Researcher: The target is a multi-ubiquitin domain-containing protein from Gammaproteobacteria, possibly just one domain of it: MQHEHGNKGQGAEHQPETKHIIVNARQKPFDGDRITYQQVVALAFPGDDNPEIIYTVSFVGPNILDGTLAEGQSVAIRNGMKFDVKKTNRS

The starting binder is a nanobody: QLQLVESGGGLVQAGGSMRLSCAASGSIRYAEMGWHRQAPGKQRELVAAIFLGYIKYDDSVKGRFTISRDNTKNTVYLQMNSLKVEDTAVYYCARYNFGYDDDNAYWGQGTQVTVSS

Modelled complex:
Amino acid sequence: MQHEHGNKGQGAEHQPETKHIIVNARQKPFDGDRITYQQVVALAFPGDDNPEIIYTVSFVGPNILDGTLAEGQSVAIRNGMKFDVKKTNRS
Amino acid sequence: QLQLVESGGGLVQAGGSMRLSCAASGSIRYAEMGWHRQAPGKQRELVAAIFLGYIKYDDSVKGRFTISRDNTKNTVYLQMNSLKVEDTAVYYCARYNFGYDDDNAYWGQGTQVTVSS
């Protein structure tokens, strides 16, 4: 986590660049420096709105440690990061 | 450099409807987009945001406002129905880099919406 991570005045002066990440073995474009749990879930399962579903999100990427995302968390993204999103039912 | 230009604001009577548009100078297809508003003397607040099929609304506008987008026109819309005097504000379009904070988004210059009783 860098202090300069997206803390740039009133927003960036340059055109944002699209990054390409892999979500459940599919390449997905994304415009942003960080991705949230909810955004990863939306890429993996577009249109899901069932409140009974709990999603488990894990990730790996070039030169970073494996990790997981919980609700309310985010991770800085790079080209080639891989996310695995699984559905589970609430018990 | 990305530009966001809002339009469609103006004067409307309470109970009326208005549609705002936000034209982007580049692709918005893969970004989260949204609308914020700032009433006189208040801080700017989130109204609605959209990313793919995920949509979020502030509680004060649920059921009255609808956010949508047209990726082929690089345009985001805010349909405002059942307008109240409390909806009077400058409405800003945003393209988010992360979160909804001023430092993490690109902003338009805003369009004034005035709701008269």

Which site are we considering?

Modeller: A target surface combining helix residues such as Gln39 and Leu43, strand residues such as Phe30 and Arg34, and loops around Pro16 and Asp31. Every structure is predicted, and every outcome comes from comparing computed interfaces, with nothing measured. Numbering is sequential along each chain, following no antibody scheme.

Researcher: Take the best design so far as the baseline. What does F51L, in CDR2, do to the interaction?

Modeller: Nothing notable is predicted, so the baseline stays. Neither version has a reliable placement on the target, so contacts can't explain the result.

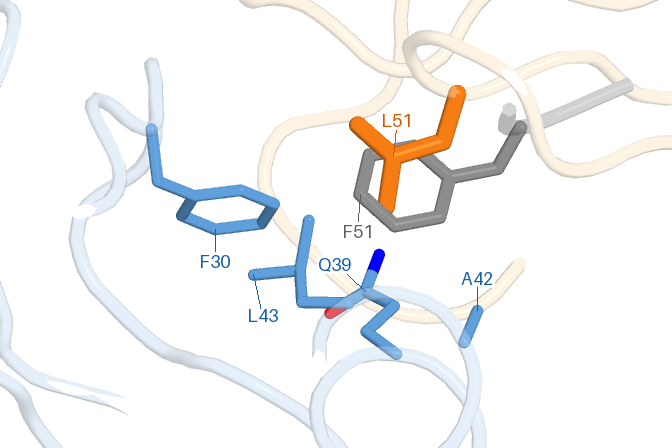
F51L, with the old side chain gray, the new one orange, and target Phe30, Gln39, Ala42 and Leu43 blue. In every panel, a dashed line is a polar contact in that particular model; a bond that most other predictions lack is treated as absent in the text.

Researcher: After E32D, in CDR1, does the binder attach better?

Modeller: No, it is predicted to attach less well. Aspartate keeps the charge with less reach, but without a dependable pose the cause is unclear.

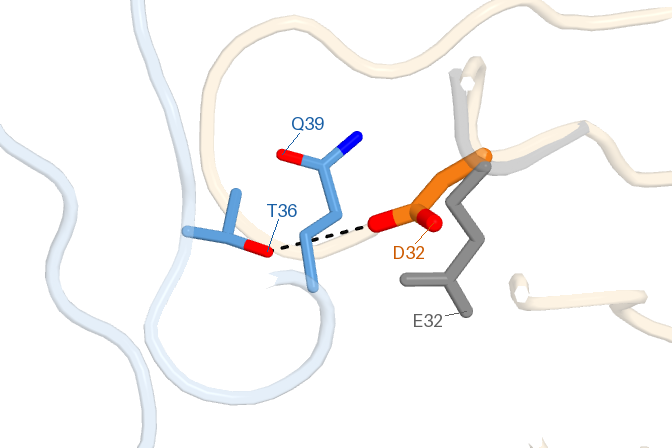
E32D near target Thr36 and Gln39, with the old binder laid onto the new pose.

Researcher: Suppose we introduce Y30L/F51L. Gain, loss or no real change?

Modeller: A predicted loss. Both CDR1 and CDR2 give up an aromatic ring. F51L alone is neutral, which casts suspicion on Y30L, though the placement remains uncertain.

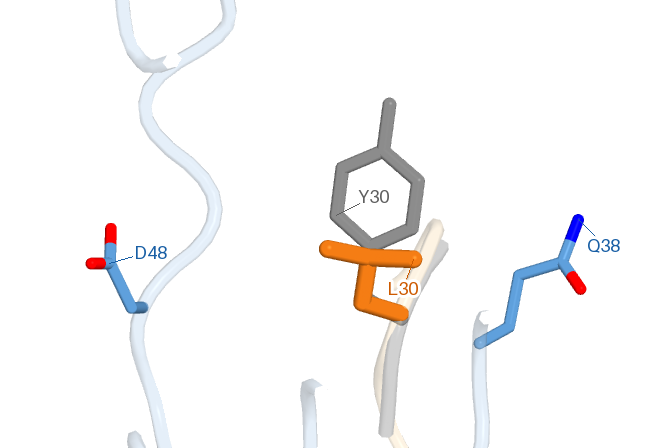
Y30L near target Gln38 and Asp48, with the old binder laid onto the new pose.

Researcher: Is F51N/N97S worth making?

Modeller: Probably not; binding is predicted to fall. A CDR2 ring becomes a polar amide and a CDR3 side chain shortens, with no trustworthy contacts to separate their effects.

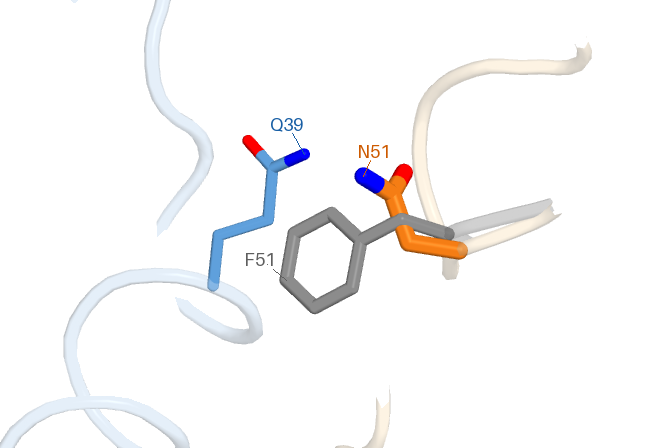
F51N near target Gln39, with the old binder laid onto the new pose.

Researcher: Is the Y30R variant predicted to bind more strongly?

Modeller: No, weaker binding is expected. A flexible, positive side chain replaces the CDR1 tyrosine, but the pose is too uncertain to say why that hurts.

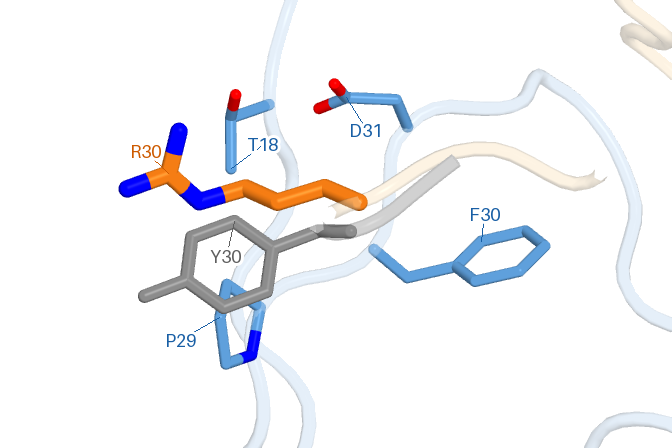
Y30R beside target Thr18, Pro29, Phe30 and Asp31.

Researcher: Rate G26A as positive, negative or null for affinity.

Modeller: Null, most likely, in the prediction. Adding a methyl group in CDR1 leaves the placement unresolved, and the starting design remains the baseline.

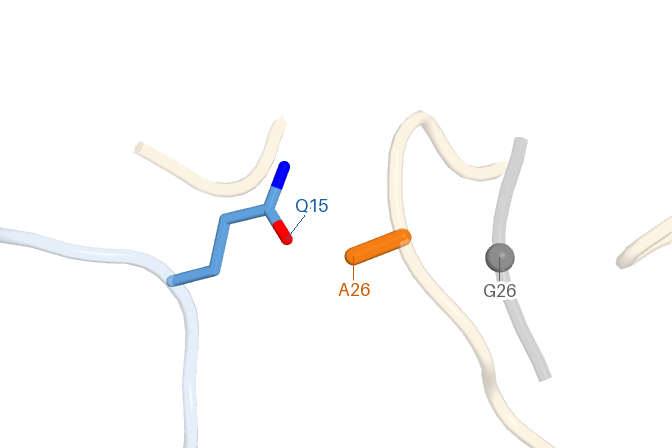
G26A beside target Gln15.

Researcher: What does F98D, in CDR3, do to the interaction?

Modeller: It greatly tightens the predicted interaction, and a credible pose appears. Binder Asp98 lies against target Arg34, forms a salt bridge with it and hydrogen-bonds to target Ser74. A carboxylate plausibly suits these polar neighbours by offering bonds that phenylalanine cannot. F98D joins the baseline.

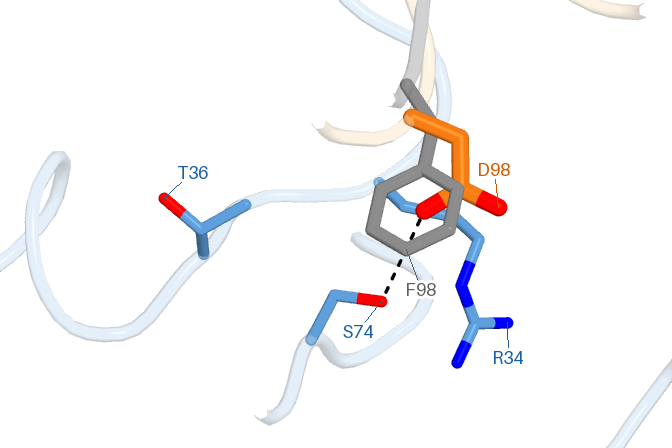
F98D beside target Arg34, Thr36 and Ser74.

Researcher: Does the binder attach better after A31Y, in CDR1?

Modeller: No, it is predicted to attach far less well. Binder Ala31 only grazes target Asp31, and with tyrosine the pose becomes unreliable. There may be too little room for a ring.

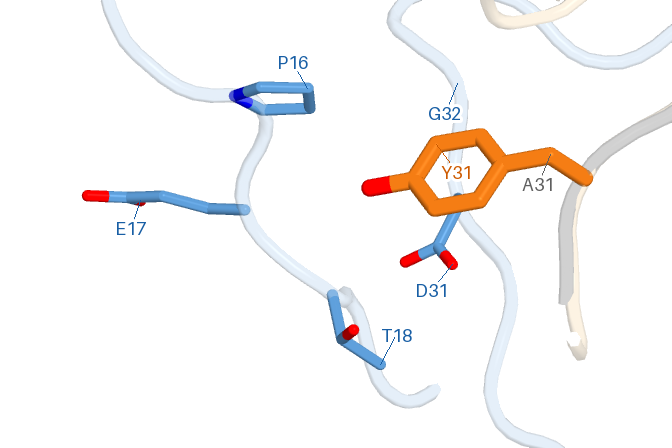
A31Y laid onto the earlier pose, near target Pro16, Asp31 and Gly32.

Researcher: Say we make Y30L/Y106L. Gain, loss or neither?

Modeller: A large predicted loss. In the baseline, binder Tyr30 rests against target Pro29, Phe30 and Asp31, with backbone hydrogen bonds to the last. Tyr106, in CDR3, contacts target Pro16 and bonds to the backbone of target His14. The leucines leave no dependable pose, and losing either tyrosine could be responsible.

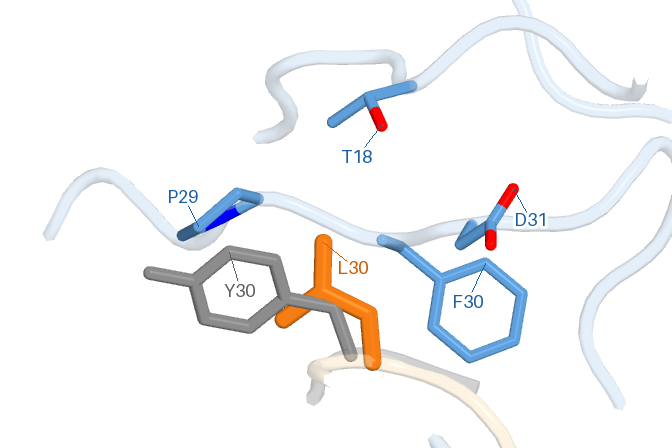
Y30L beside target Thr18, Pro29, Phe30 and Asp31.

Researcher: Would Y30R/Y96F be worth it?

Modeller: Probably not; binding is predicted to fall sharply, and the placement becomes uncertain. Tyr96, in CDR3, only brushes target Asp31, whereas binder Tyr30 packs broadly. Since Y30R also hurts the starting design, it is the likelier cause, though this trial doesn't isolate it.

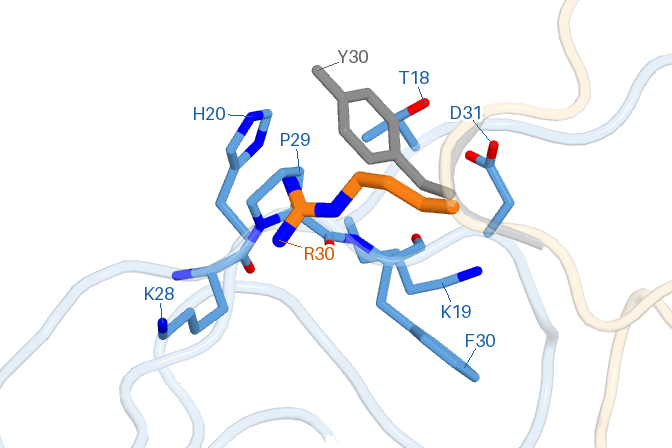
Y30R laid onto the earlier pose, near target Pro29, Phe30 and Asp31.

Researcher: Is Y100F, in CDR3, predicted to bind more strongly?

Modeller: No, far weaker binding is computed, with no settled pose. Binder Tyr100 has no consistent target contact, so the contacts don't explain why removing its hydroxyl costs so much.

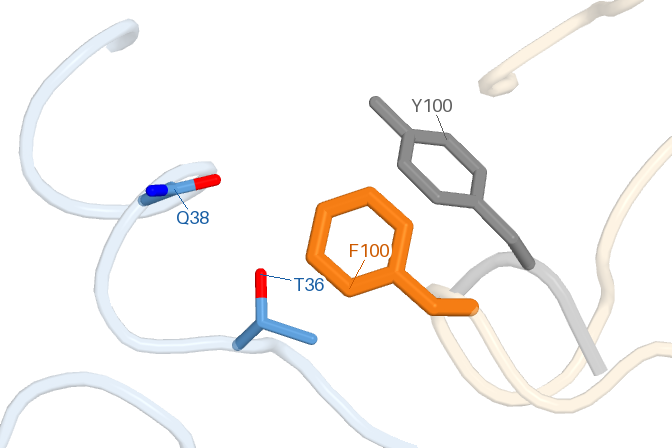
Y100F beside target Thr36 and Gln38.

Researcher: Is E32Y positive, negative or null for affinity?

Modeller: Most likely strongly negative, as modelled. Binder Glu32 hydrogen-bonds to target Gln39, while the tyrosine variant cannot be placed reliably. The ring may be too bulky for that polar contact.

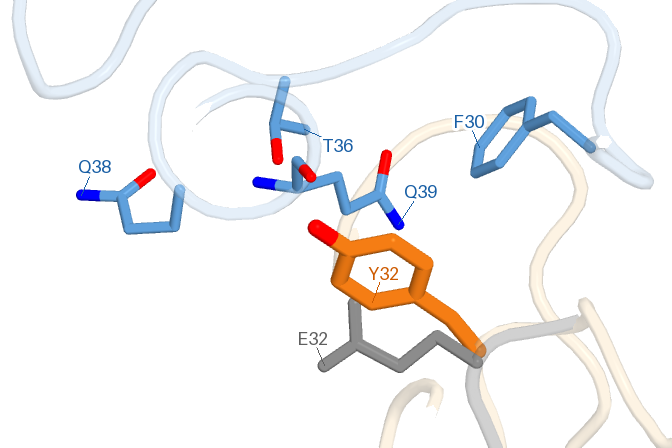
E32Y laid onto the earlier pose, near target Phe30, Thr36, Gln38 and Gln39.

Researcher: What does A31S/E32T do to the interaction?

Modeller: It tightens the modelled interaction, and both substitutions enter the baseline. Binder Ser31 hydrogen-bonds to target Asp31, which alanine only grazes, and binder Thr32 keeps the bond to target Gln39. Small hydroxyl side chains seem to fit here, though neither earns the credit alone.

The pose also shifts. Binder Arg95 gains a salt bridge with target Asp31, and both Arg95 and the backbone of binder Leu2 bond to target Gln15. Binder Tyr30 gives up its packing and a backbone bond with target Asp31, and binder Asp98 loses its bond to target Ser74.

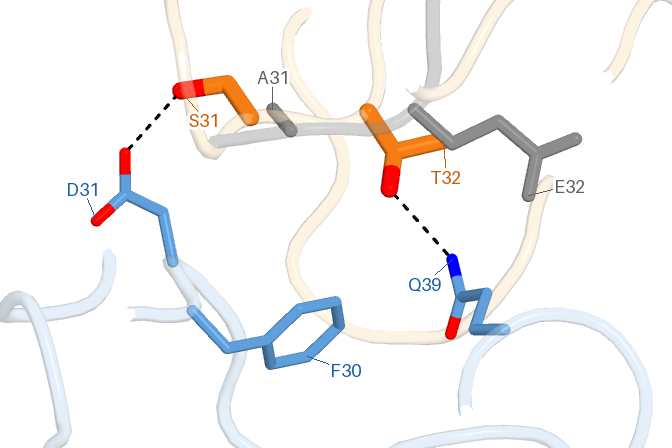
A31S/E32T beside target Phe30, Asp31 and Gln39.

Researcher: After L52A/D98F, does the binder attach better?

Modeller: No, predicted attachment is about as before, so the baseline stays. Leu52, in CDR2, touches target Ala42 and Leu43, contacts that alanine doesn't maintain. Binder Phe98 loses the salt bridge but lies against target Arg34 and Ser74. The two changes may offset each other or both matter little; either way, the salt bridge looks dispensable in this setting.

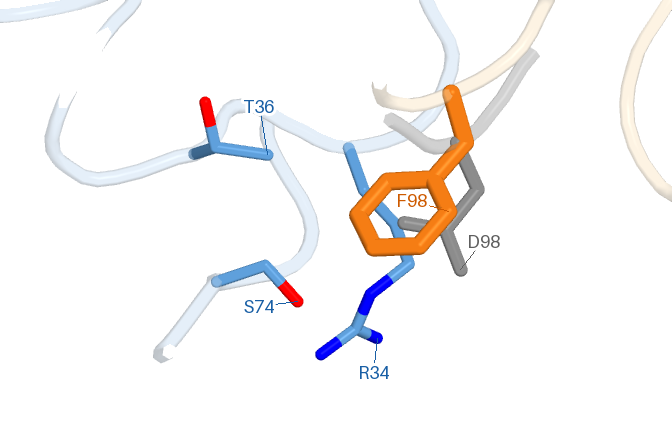
D98F beside target Arg34, Thr36 and Ser74.

Researcher: Suppose we put N97L into CDR3. Gain, loss or no real change?

Modeller: A predicted loss. Leucine keeps the backbone pairing with target Asp33 and Arg34, but loses asparagine's hydrogen bond to the target His14 backbone and its contact with target Pro16. That suggests a polar side chain adds something here.

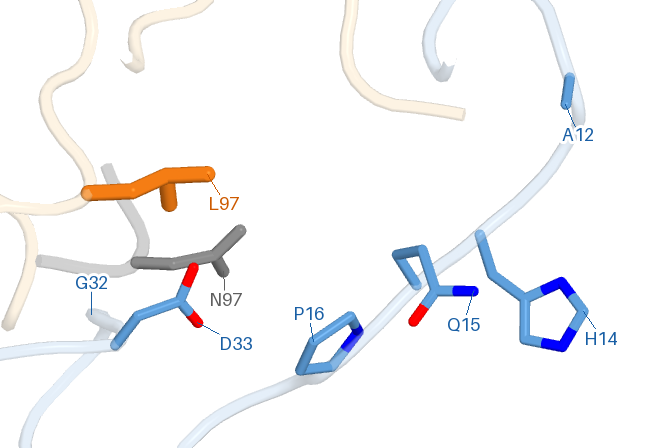
N97L beside target His14, Pro16 and Asp33.

Researcher: What about F51Q? Worth it?

Modeller: Probably not; a steep fall in binding is predicted. Binder Phe51 nestles among target Phe30, Gln39, Ala42 and Leu43, and glutamine leaves no convincing pose. This largely nonpolar patch probably needs a hydrophobic partner, consistent with leucine being tolerated earlier and the asparagine-containing variant faring worse.

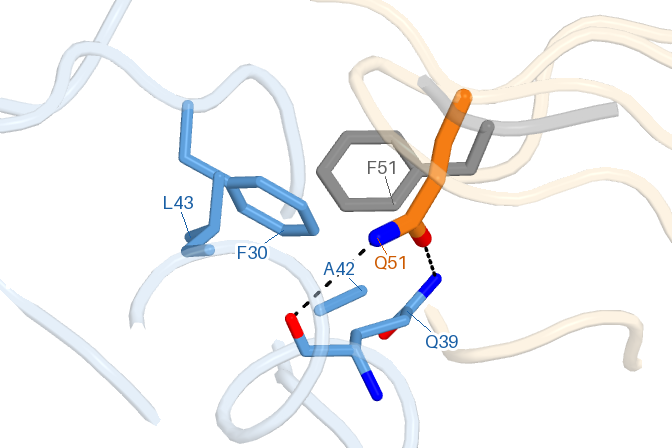
F51Q beside target Phe30, Gln39, Ala42 and Leu43.

Researcher: Is T32R/L52V expected to bind more strongly?

Modeller: No, it is expected to bind far more weakly. The baseline has binder Thr32 bonded to target Gln39 and binder Leu52 against the helix, while the variant has no reliable placement. Arginine's bulk may be the problem, echoing E32Y, but valine could contribute.

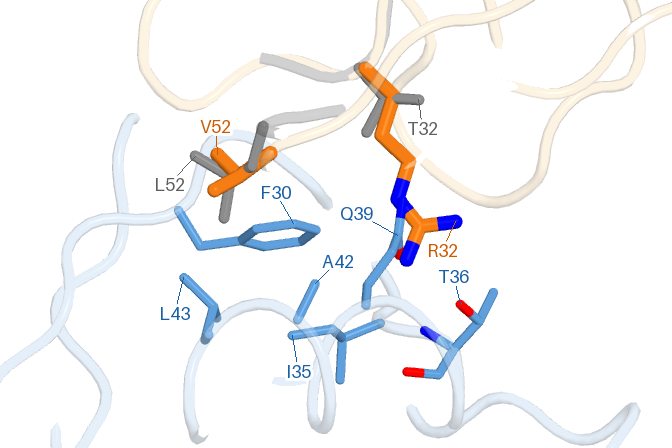
T32R/L52V laid onto the earlier pose, near target Phe30, Gln39, Ala42 and Leu43.

Researcher: Rate N97L/D98G for affinity.

Modeller: Negative, most likely, by the prediction. Binder Leu97 keeps the backbone pairing and here touches target Pro16, but again lacks the bond to target His14. Binder Gly98 scarcely reaches target Arg34 and has no salt bridge. The pose shifts, losing the bonds to target Gln15 and a backbone bond between binder Ala105 and target Ala12. N97L hurts alone, so glycine's share is unclear.

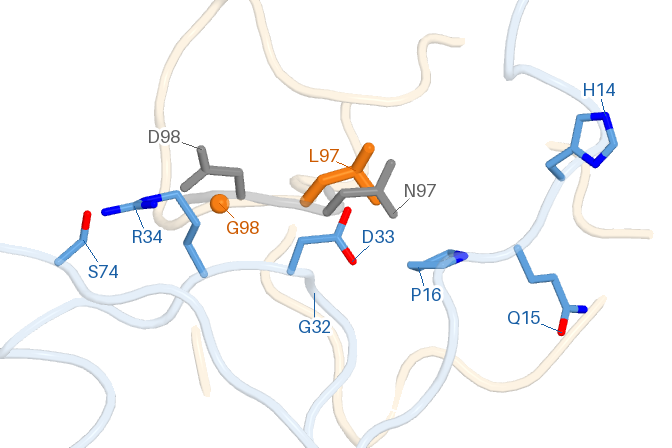
N97L/D98G beside target His14, Pro16, Asp33 and Arg34.

Researcher: What does Y100F do to the interaction on the present baseline?

Modeller: It tightens the predicted interaction and is carried forward. Binder Phe100 rests against target Gln39, whereas tyrosine has no steady partner. In a shifted pose, binder Gly99 pairs backbones with target Arg34. Binder Asn97 trades its contacts with target His14 and Pro16 for packing and a hydrogen bond with target Asp33, while binder Arg95 loses its bond to target Gln15.

The same substitution is very damaging before A31S/E32T, so that pair may position the binder to make use of the less polar ring.

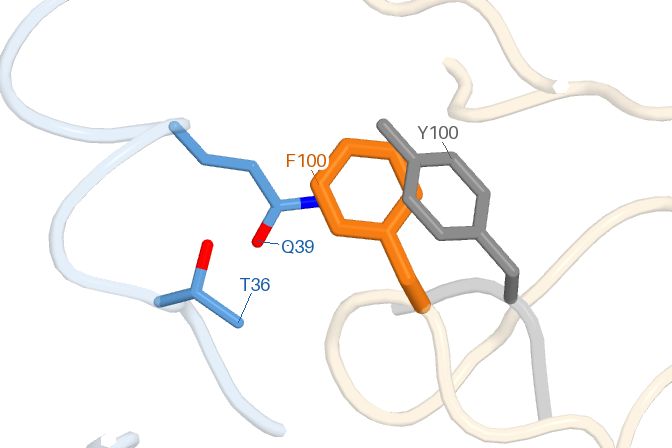
Y100F beside target Thr36 and Gln39.

Researcher: Which design is best overall?

Modeller: The one carrying A31S/E32T/F98D/Y100F. It has a confidently modelled interface and is predicted to bind far better than the start: QLQLVESGGGLVQAGGSMRLSCAASGSIRYSTMGWHRQAPGKQRELVAAIFLGYIKYDDSVKGRFTISRDNTKNTVYLQMNSLKVEDTAVYYCARYNDGFDDDNAYWGQGTQVTVSS

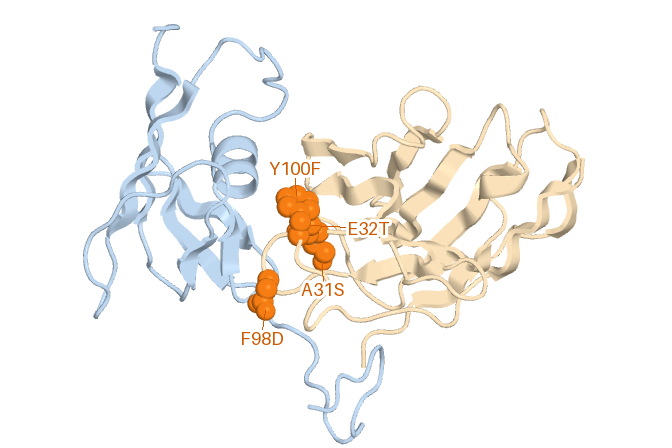
The final complex, with the target pale blue, the binder pale orange and side chains differing from the start as orange spheres.

Researcher: What does this target want from a binder?

Modeller: In CDR1, the predictions favor Tyr30 against target Pro29, with its backbone bonded to target Asp31, followed by small polar residues: binder Ser31 for target Asp31 and binder Thr32 for target Gln39. In CDR2, they favor hydrophobic Phe51 between target Phe30 and the helix. Binder Leu52 and Tyr54 also touch that helix, with less evidence that they are needed.

In CDR3, they favor backbone pairing from Asn97 and Gly99 along target Asp33 and Arg34, a hydrogen-bonding side chain at 97, and Phe100 against target Gln39 once the CDR1 pair is in place. Binder Asp98 brings the first credible pose, but its charge may matter less in the end: it packs against target Arg34 while sitting near the like-charged target Asp33.

They argue against replacing binder Tyr30 with leucine or arginine, putting tyrosine at 31 or 32, or using aspartate and probably arginine at 32. They also disfavor polar amides at 51, leucine at 97, and Y100F without A31S/E32T.